The target is a DUF2158 domain-containing protein from Gammaproteobacteria: MIEERKAKFQVGDIVKLNAGGPDMAIKQLYAGNVPTSFKGQYRCQWFAGKKLDFGDFPEESLIPASKQEASSES

The starting antibody Fv, numbered sequentially along each chain, is: VH: QVQLVQSGAEVKKPGASVKVSCKAFGYTFTNYFIHWVRQAPGQGLEWVGWIYPGKDVTNYAQKFQGRVTMTRDTSISTAYMELSRLRSDDTAVYYCARSTWIQMYLDIWGQGTMVTVSS VL: DIQMTQSPSSVSASVGDRVTIACRASESIYNLLNWYQQRPGKAPQLLIYAASTLQSGVPSRFSGSGSGTDFTLTINSLQPEDFATYYCQQDFTETLTFGGGTKLEIK

Every structure and binding outcome here comes from computation rather than experiment.

Is the mutant with heavy-chain T100L and Q103Y predicted to bind the target worse?

Yes, worse, so the starting design remains the baseline. Neither threonine nor leucine at position 100 of CDR-H3 makes steady contact, and Tyr103 rests against target Val11 as glutamine did. Elsewhere, heavy-chain Val57 gains contact with target Lys51 while light-chain Leu32 loses target Gln28, an exchange that does not clearly explain the decline.

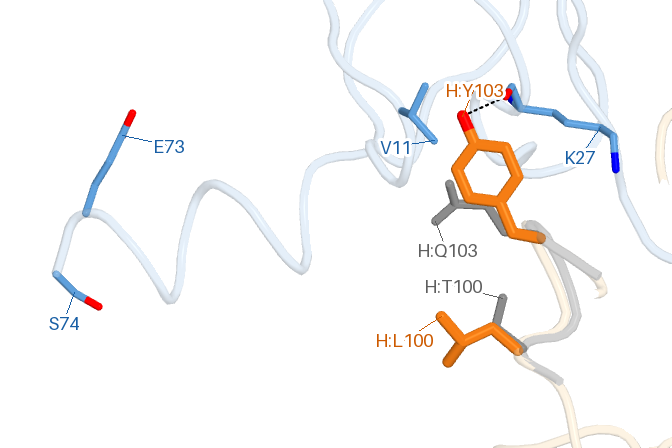
Heavy-chain Q103Y and T100L are shown with old side chains in gray, new ones in orange, and target Val11, Lys27, Glu73 and Ser74 in blue. Each close-up shows one of several predicted models, with close polar atoms joined by dashes; some don't hold up in repeat predictions, and the text doesn't count them.

Does pairing heavy-chain F33Y with D56T sacrifice predicted binding strength?

Yes, it does, and both mutations are dropped. Phe33 in CDR-H1 lies against target Phe47 and Leu52, which the more polar tyrosine only grazes. In CDR-H2, Asp56 makes a backbone hydrogen bond to target Lys50, whereas threonine has no lasting contact. Heavy-chain Trp101 also loses target Ala70. Either mutation could be responsible.

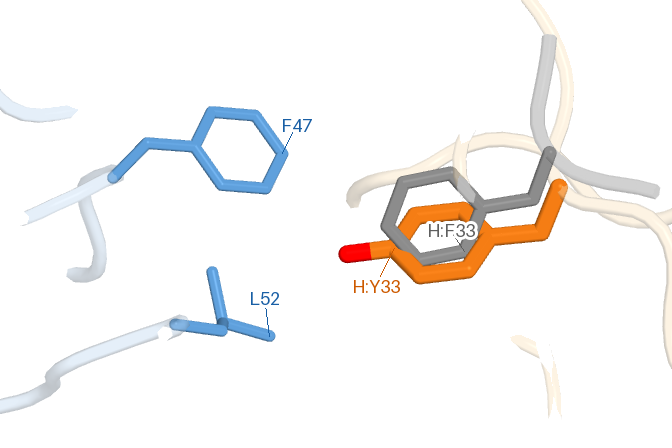
Heavy-chain F33Y is shown beside target Phe47 and Leu52.

What is the expected effect of heavy-chain W50V and D56N on binding?

They are expected to diminish it, and the baseline stands. In CDR-H2, Trp50 covers target Leu52 and Asp56 bonds through its backbone to target Lys50. Valine offers far less hydrophobic surface than tryptophan, which may matter, but the mutant cannot be placed reliably on the target, so its contacts are unknown.

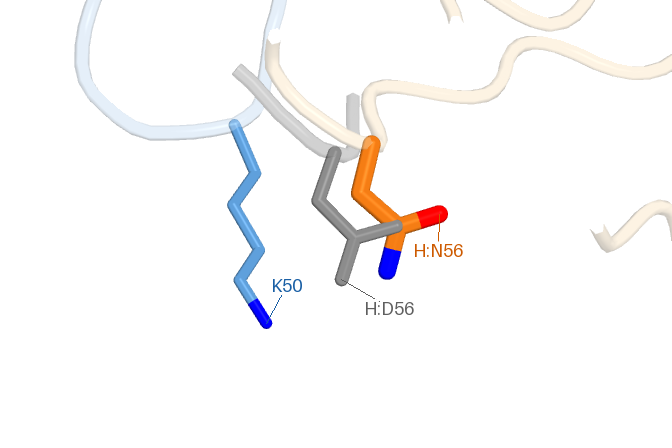
Heavy-chain D56N appears with target Lys50.

Is the heavy-chain K55D and I102V mutant expected to bind worse?

No, about equally, and it is not adopted. Asp55 in CDR-H2 keeps the backbone hydrogen bond to target Lys50 but gives up lysine's packing against target Phe47. Val102 in CDR-H3 preserves isoleucine's contacts with target Ala25 and Lys27, including the backbone bond to Lys27. Backbone bonds need no particular side chain, which may explain the tolerance.

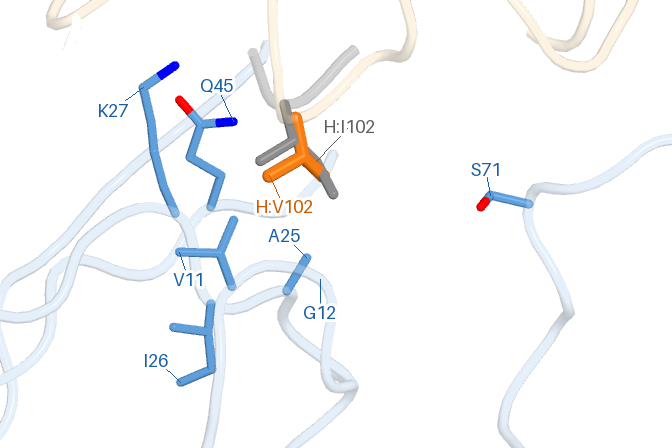
Heavy-chain I102V is drawn among target residues including Ala25, Ile26, Lys27 and Gln45.

Do heavy-chain Y52F and light-chain E94S cost any modelled binding strength?

No, it is roughly preserved, and the baseline is unchanged. Phe52 in CDR-H2 meets target Phe47 as tyrosine did, suggesting that the hydroxyl is dispensable. In CDR-L3, Glu94 only brushes target Leu52 and Phe54, and serine brushes Leu52 alone. Heavy-chain Val57 picks up target Lys51, while heavy-chain Trp101 loses target Ala70.

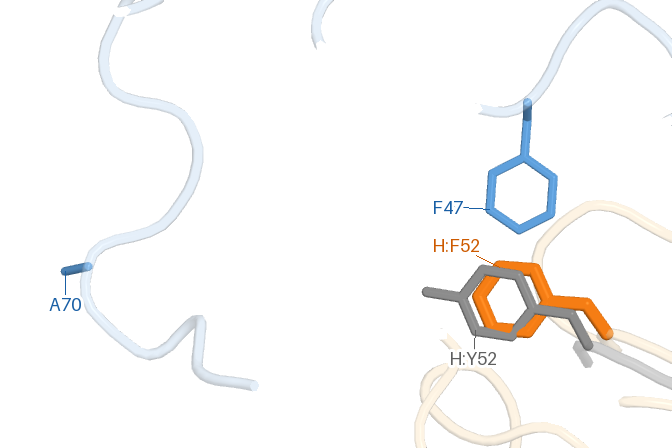
Heavy-chain Y52F is shown with target Phe47 and Ala70.

How are heavy-chain F33W and light-chain D91S expected to affect binding?

They are expected to diminish it greatly, and neither is kept. In the baseline, heavy-chain Phe33 sits against target Phe47 and Leu52, and Asp91 in CDR-L3 makes a backbone hydrogen bond to target Lys27. Tryptophan may be too bulky here, but the mutant's placement is too uncertain for contacts to confirm that.

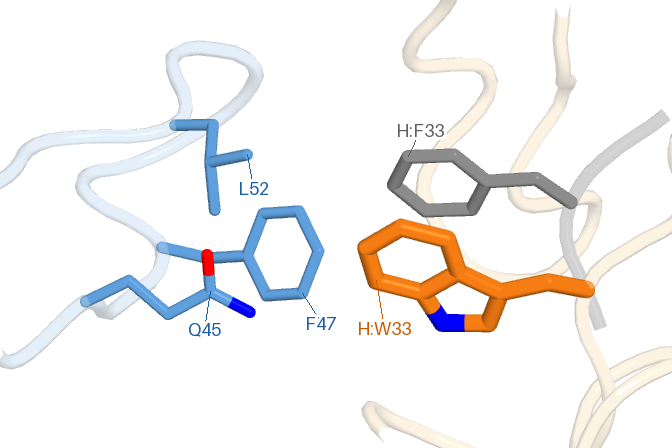
Heavy-chain F33W appears near target Gln45, Phe47 and Leu52.

Is the mutant carrying heavy-chain Y32P and V57T predicted to bind worse?

Yes, worse, and it is set aside. Tyr32 in CDR-H1 contacts target Glu73, and Val57 in CDR-H2 contacts target Phe47 and Lys50. Proline restricts the backbone and threonine adds polarity at a packing site. Either could hurt, though without a dependable model of this complex both explanations are guesses.

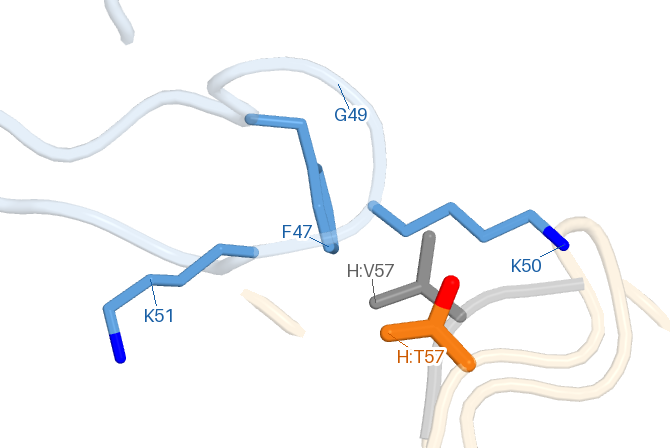
Heavy-chain V57T is shown with target Phe47, Gly49, Lys50 and Lys51.

Do light-chain F92H and E94H sacrifice predicted binding strength?

No, predicted strength improves, and this mutant becomes the baseline. In CDR-L3, His92 gives up phenylalanine's packing against target Arg43, keeps the backbone bond to it, and adds a hydrogen bond to target Gln28. Where Glu94 hardly reached target Leu52 and Phe54, His94 packs against both and hydrogen-bonds to the Leu52 backbone. Heavy-chain Trp101 loses target Ala70. A ring that can also hydrogen-bond seems to suit this mixed surface, although the two contributions cannot be separated.

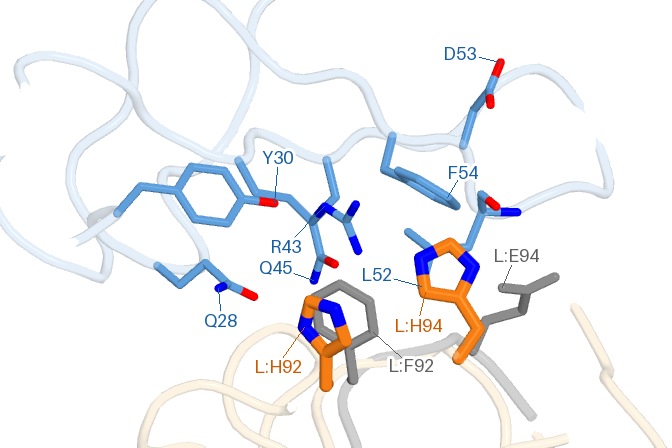
Light-chain F92H and E94H are drawn with target residues including Gln28, Arg43, Leu52 and Phe54.

What effect on binding is expected from heavy-chain F33M and I102V?

They are expected to enhance it, and both join the baseline. Met33 only skims target Phe47 and Leu52, where phenylalanine packed. Val102 retains isoleucine's contacts with target Ala25 and Lys27, backbone bond included. These contacts do not explain the gain. A flexible side chain may fit position 33 better than a ring, but neither mutation is tested alone.

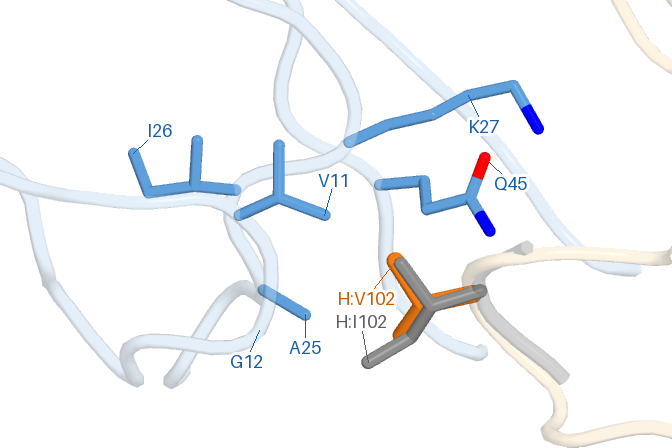
Heavy-chain I102V appears among target residues including Val11, Ala25, Lys27 and Gln45.

Is the mutant with heavy-chain Y52W and light-chain Y30F expected to bind worse?

Yes, far worse, so the baseline holds. Trp52 still meets target Phe47, and Phe30 in CDR-L1 keeps the contact with target Tyr30 while adding target Gln28. The losses lie elsewhere: heavy-chain Trp50 leaves target Leu52, heavy-chain Val57 leaves target Lys51, and light-chain His94 loses the hydrogen bond it makes to target Gln45 in the baseline. The larger ring at position 52 may disturb its neighbors, though the light-chain change could matter as much.

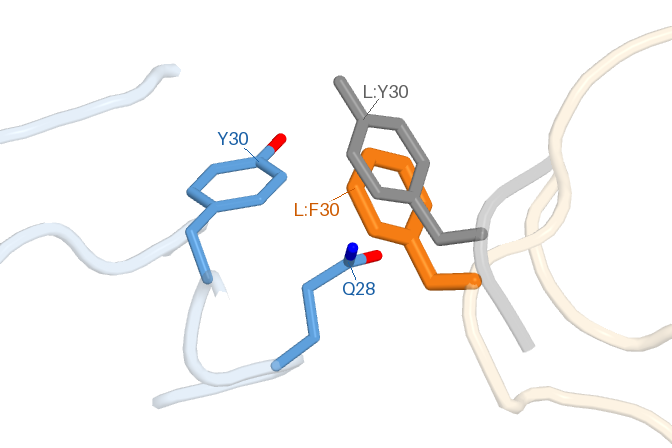
Light-chain Y30F is shown beside target Gln28 and Tyr30.

Do heavy-chain Y52L and light-chain H94G give up computed binding strength?

Yes, they do, and both are discarded. Leu52 of the heavy chain maintains contact with target Phe47. Glycine, lacking a side chain, forfeits His94's hydrogen bonds to target Gln45 and the target Leu52 backbone, and scarcely reaches target Leu52 and Phe54. Heavy-chain Val57 also loses target Lys51. These losses apparently outweigh new packing of heavy-chain Trp50 against target Phe47 and a salt bridge from light-chain Asp91 to target Lys27.

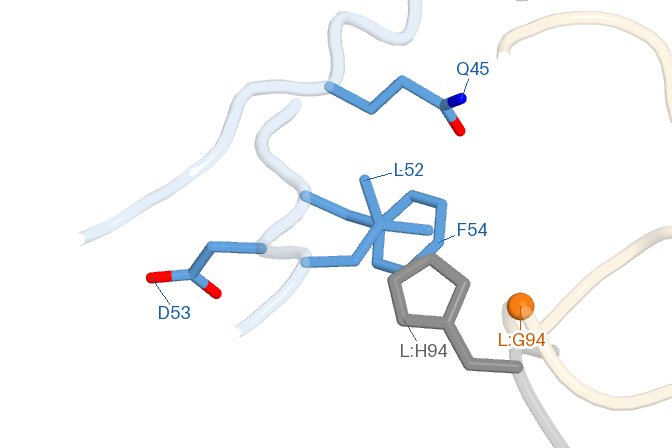
Light-chain H94G is drawn with target Gln45, Leu52, Asp53 and Phe54.

What are heavy-chain V102Y and light-chain D91Y expected to do to binding?

They are expected to diminish it sharply, and neither is retained. Tyr102 touches target Gly12 and Ala25 but loses valine's packing and backbone bond with target Lys27. Tyr91 keeps its own backbone bond to that lysine, and heavy-chain Gln103 and light-chain His92 gain hydrogen bonds to it, while light-chain His94 loses target Gln45. Since isoleucine and valine both fit position 102, tyrosine is plausibly too large.

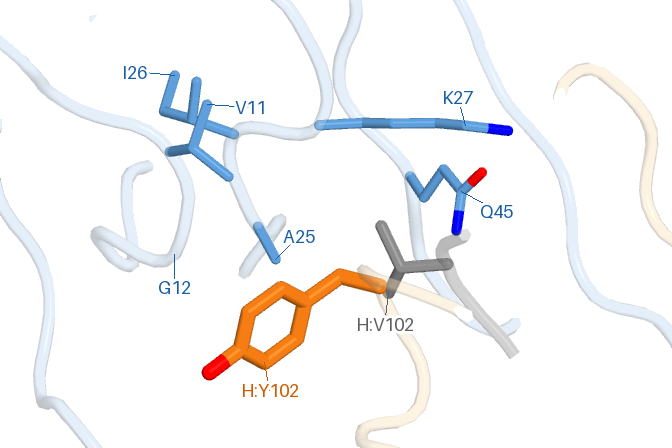
Heavy-chain V102Y appears with target residues including Gly12, Ala25 and Lys27.

Is the mutant combining heavy-chain Y52W and light-chain Y30H predicted to bind worse?

Yes, much worse, leaving the baseline in place. Trp52 keeps target Phe47, and His30 contacts target Gln28 as well as target Tyr30. Heavy-chain Val57 again loses target Lys51. New contacts link heavy-chain Trp50 to target Phe47, heavy-chain Thr100 to target Ser72, and the light-chain His92 backbone to target Arg43, so the contacts hardly account for such a large drop.

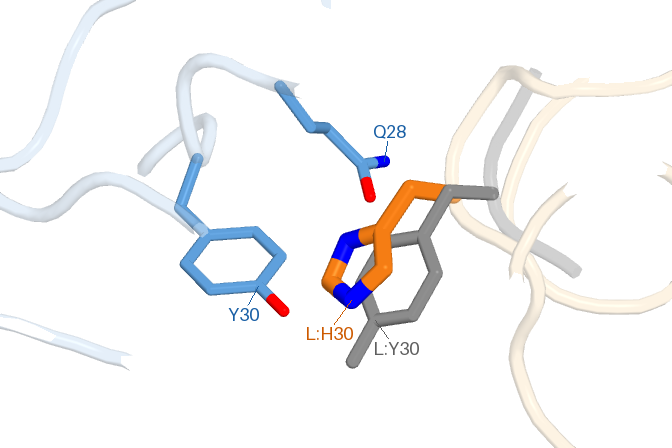
Light-chain Y30H is shown next to target Gln28 and Tyr30.

Do heavy-chain V57D and light-chain Y30L sacrifice modelled binding strength?

Yes, a great deal, and they are not carried forward. Asp57 keeps valine's contacts with target Phe47, Lys50 and Lys51, adding a salt bridge to Lys51 and a hydrogen bond to the target Leu52 backbone. Light-chain His94 loses its own bond to that backbone, though other contacts form nearby. Leu30 touches target Tyr30 and, newly, target Gln28. Burying aspartate's charge may cost more than its bonds return. Alternatively, light-chain Tyr30 may matter, since phenylalanine, histidine and leucine there all accompany steep declines.

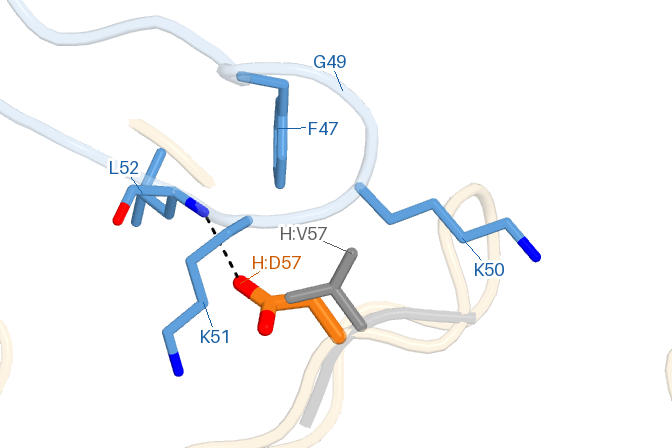
Heavy-chain V57D is drawn among target residues including Phe47, Lys50, Lys51 and Leu52.

What is the expected effect of heavy-chain M104F and light-chain L32G on binding?

They are expected to enhance it, and the mutant becomes the baseline. In CDR-H3, Phe104 settles against target Leu52, which methionine only grazed. In CDR-L1, Gly32 gives up most of leucine's contact with target Gln28, but the light-chain Ile29 backbone now hydrogen-bonds to that residue. Light-chain Ser67, in the framework, reaches target Pro35, and light-chain His92 meets target Tyr30. The ring may fill a hydrophobic gap while glycine lets the light chain approach more closely, but neither can be credited alone.

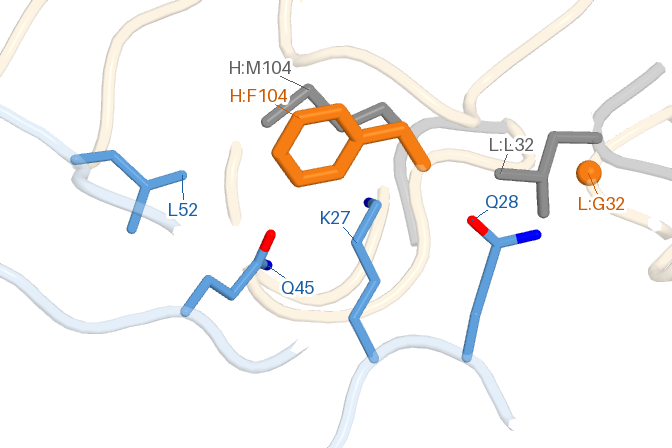
Heavy-chain M104F and light-chain L32G are shown with target Lys27, Gln28, Gln45 and Leu52.

Which design is best overall?

It carries heavy-chain F33M, I102V and M104F with light-chain L32G, F92H and E94H. It is predicted to bind far better than the starting design, and its interface is modelled with confidence. Its sequence is: VH: QVQLVQSGAEVKKPGASVKVSCKAFGYTFTNYMIHWVRQAPGQGLEWVGWIYPGKDVTNYAQKFQGRVTMTRDTSISTAYMELSRLRSDDTAVYYCARSTWVQFYLDIWGQGTMVTVSS VL: DIQMTQSPSSVSASVGDRVTIACRASESIYNGLNWYQQRPGKAPQLLIYAASTLQSGVPSRFSGSGSGTDFTLTINSLQPEDFATYYCQQDHTHTLTFGGGTKLEIK

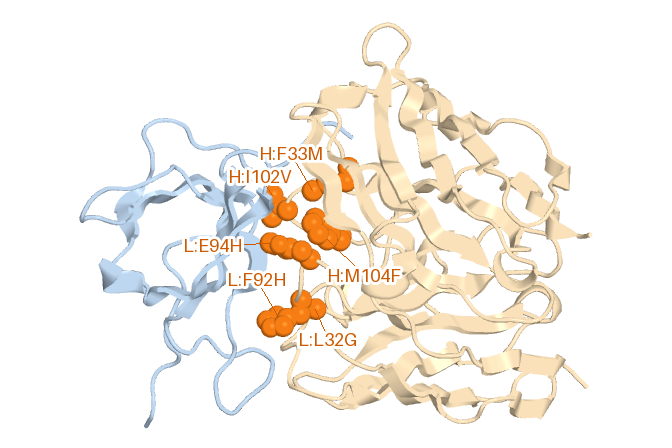
The whole final complex is shown with the target in pale blue, the binder in pale orange, and side chains that differ from the start as orange spheres.

What does this target want from a binder?

The predictions favor hydrophobic cover over target Phe47 and Leu52, supplied by heavy-chain Trp50, Tyr52, Val57, Trp101 and Phe104, with phenylalanine apparently tolerated at position 52. They favor a compact branched residue at heavy-chain 102, against target Ala25 and Lys27. Backbone hydrogen bonds accompany this packing, from heavy-chain 56, 101 and 102 and light-chain 91 to target Lys50, Gln45 and Lys27.

On the light chain, the predictions favor histidines at 92 and 94, which combine packing with hydrogen bonds around target Gln28, Arg43, Gln45 and Leu52, and a tyrosine at 30 facing target Tyr30. The best design also has less bulk at light-chain 32 and heavy-chain 33.

They disfavor larger rings at heavy-chain 33, 52 and 102, replacing light-chain Tyr30, and stripping the side chain from light-chain 94. Shrinking heavy-chain Trp50, making heavy-chain 57 polar or charged, and replacing heavy-chain Asp56 or light-chain Asp91 also accompany poorer predictions. Because every mutation comes paired with another, each of these preferences remains an inference.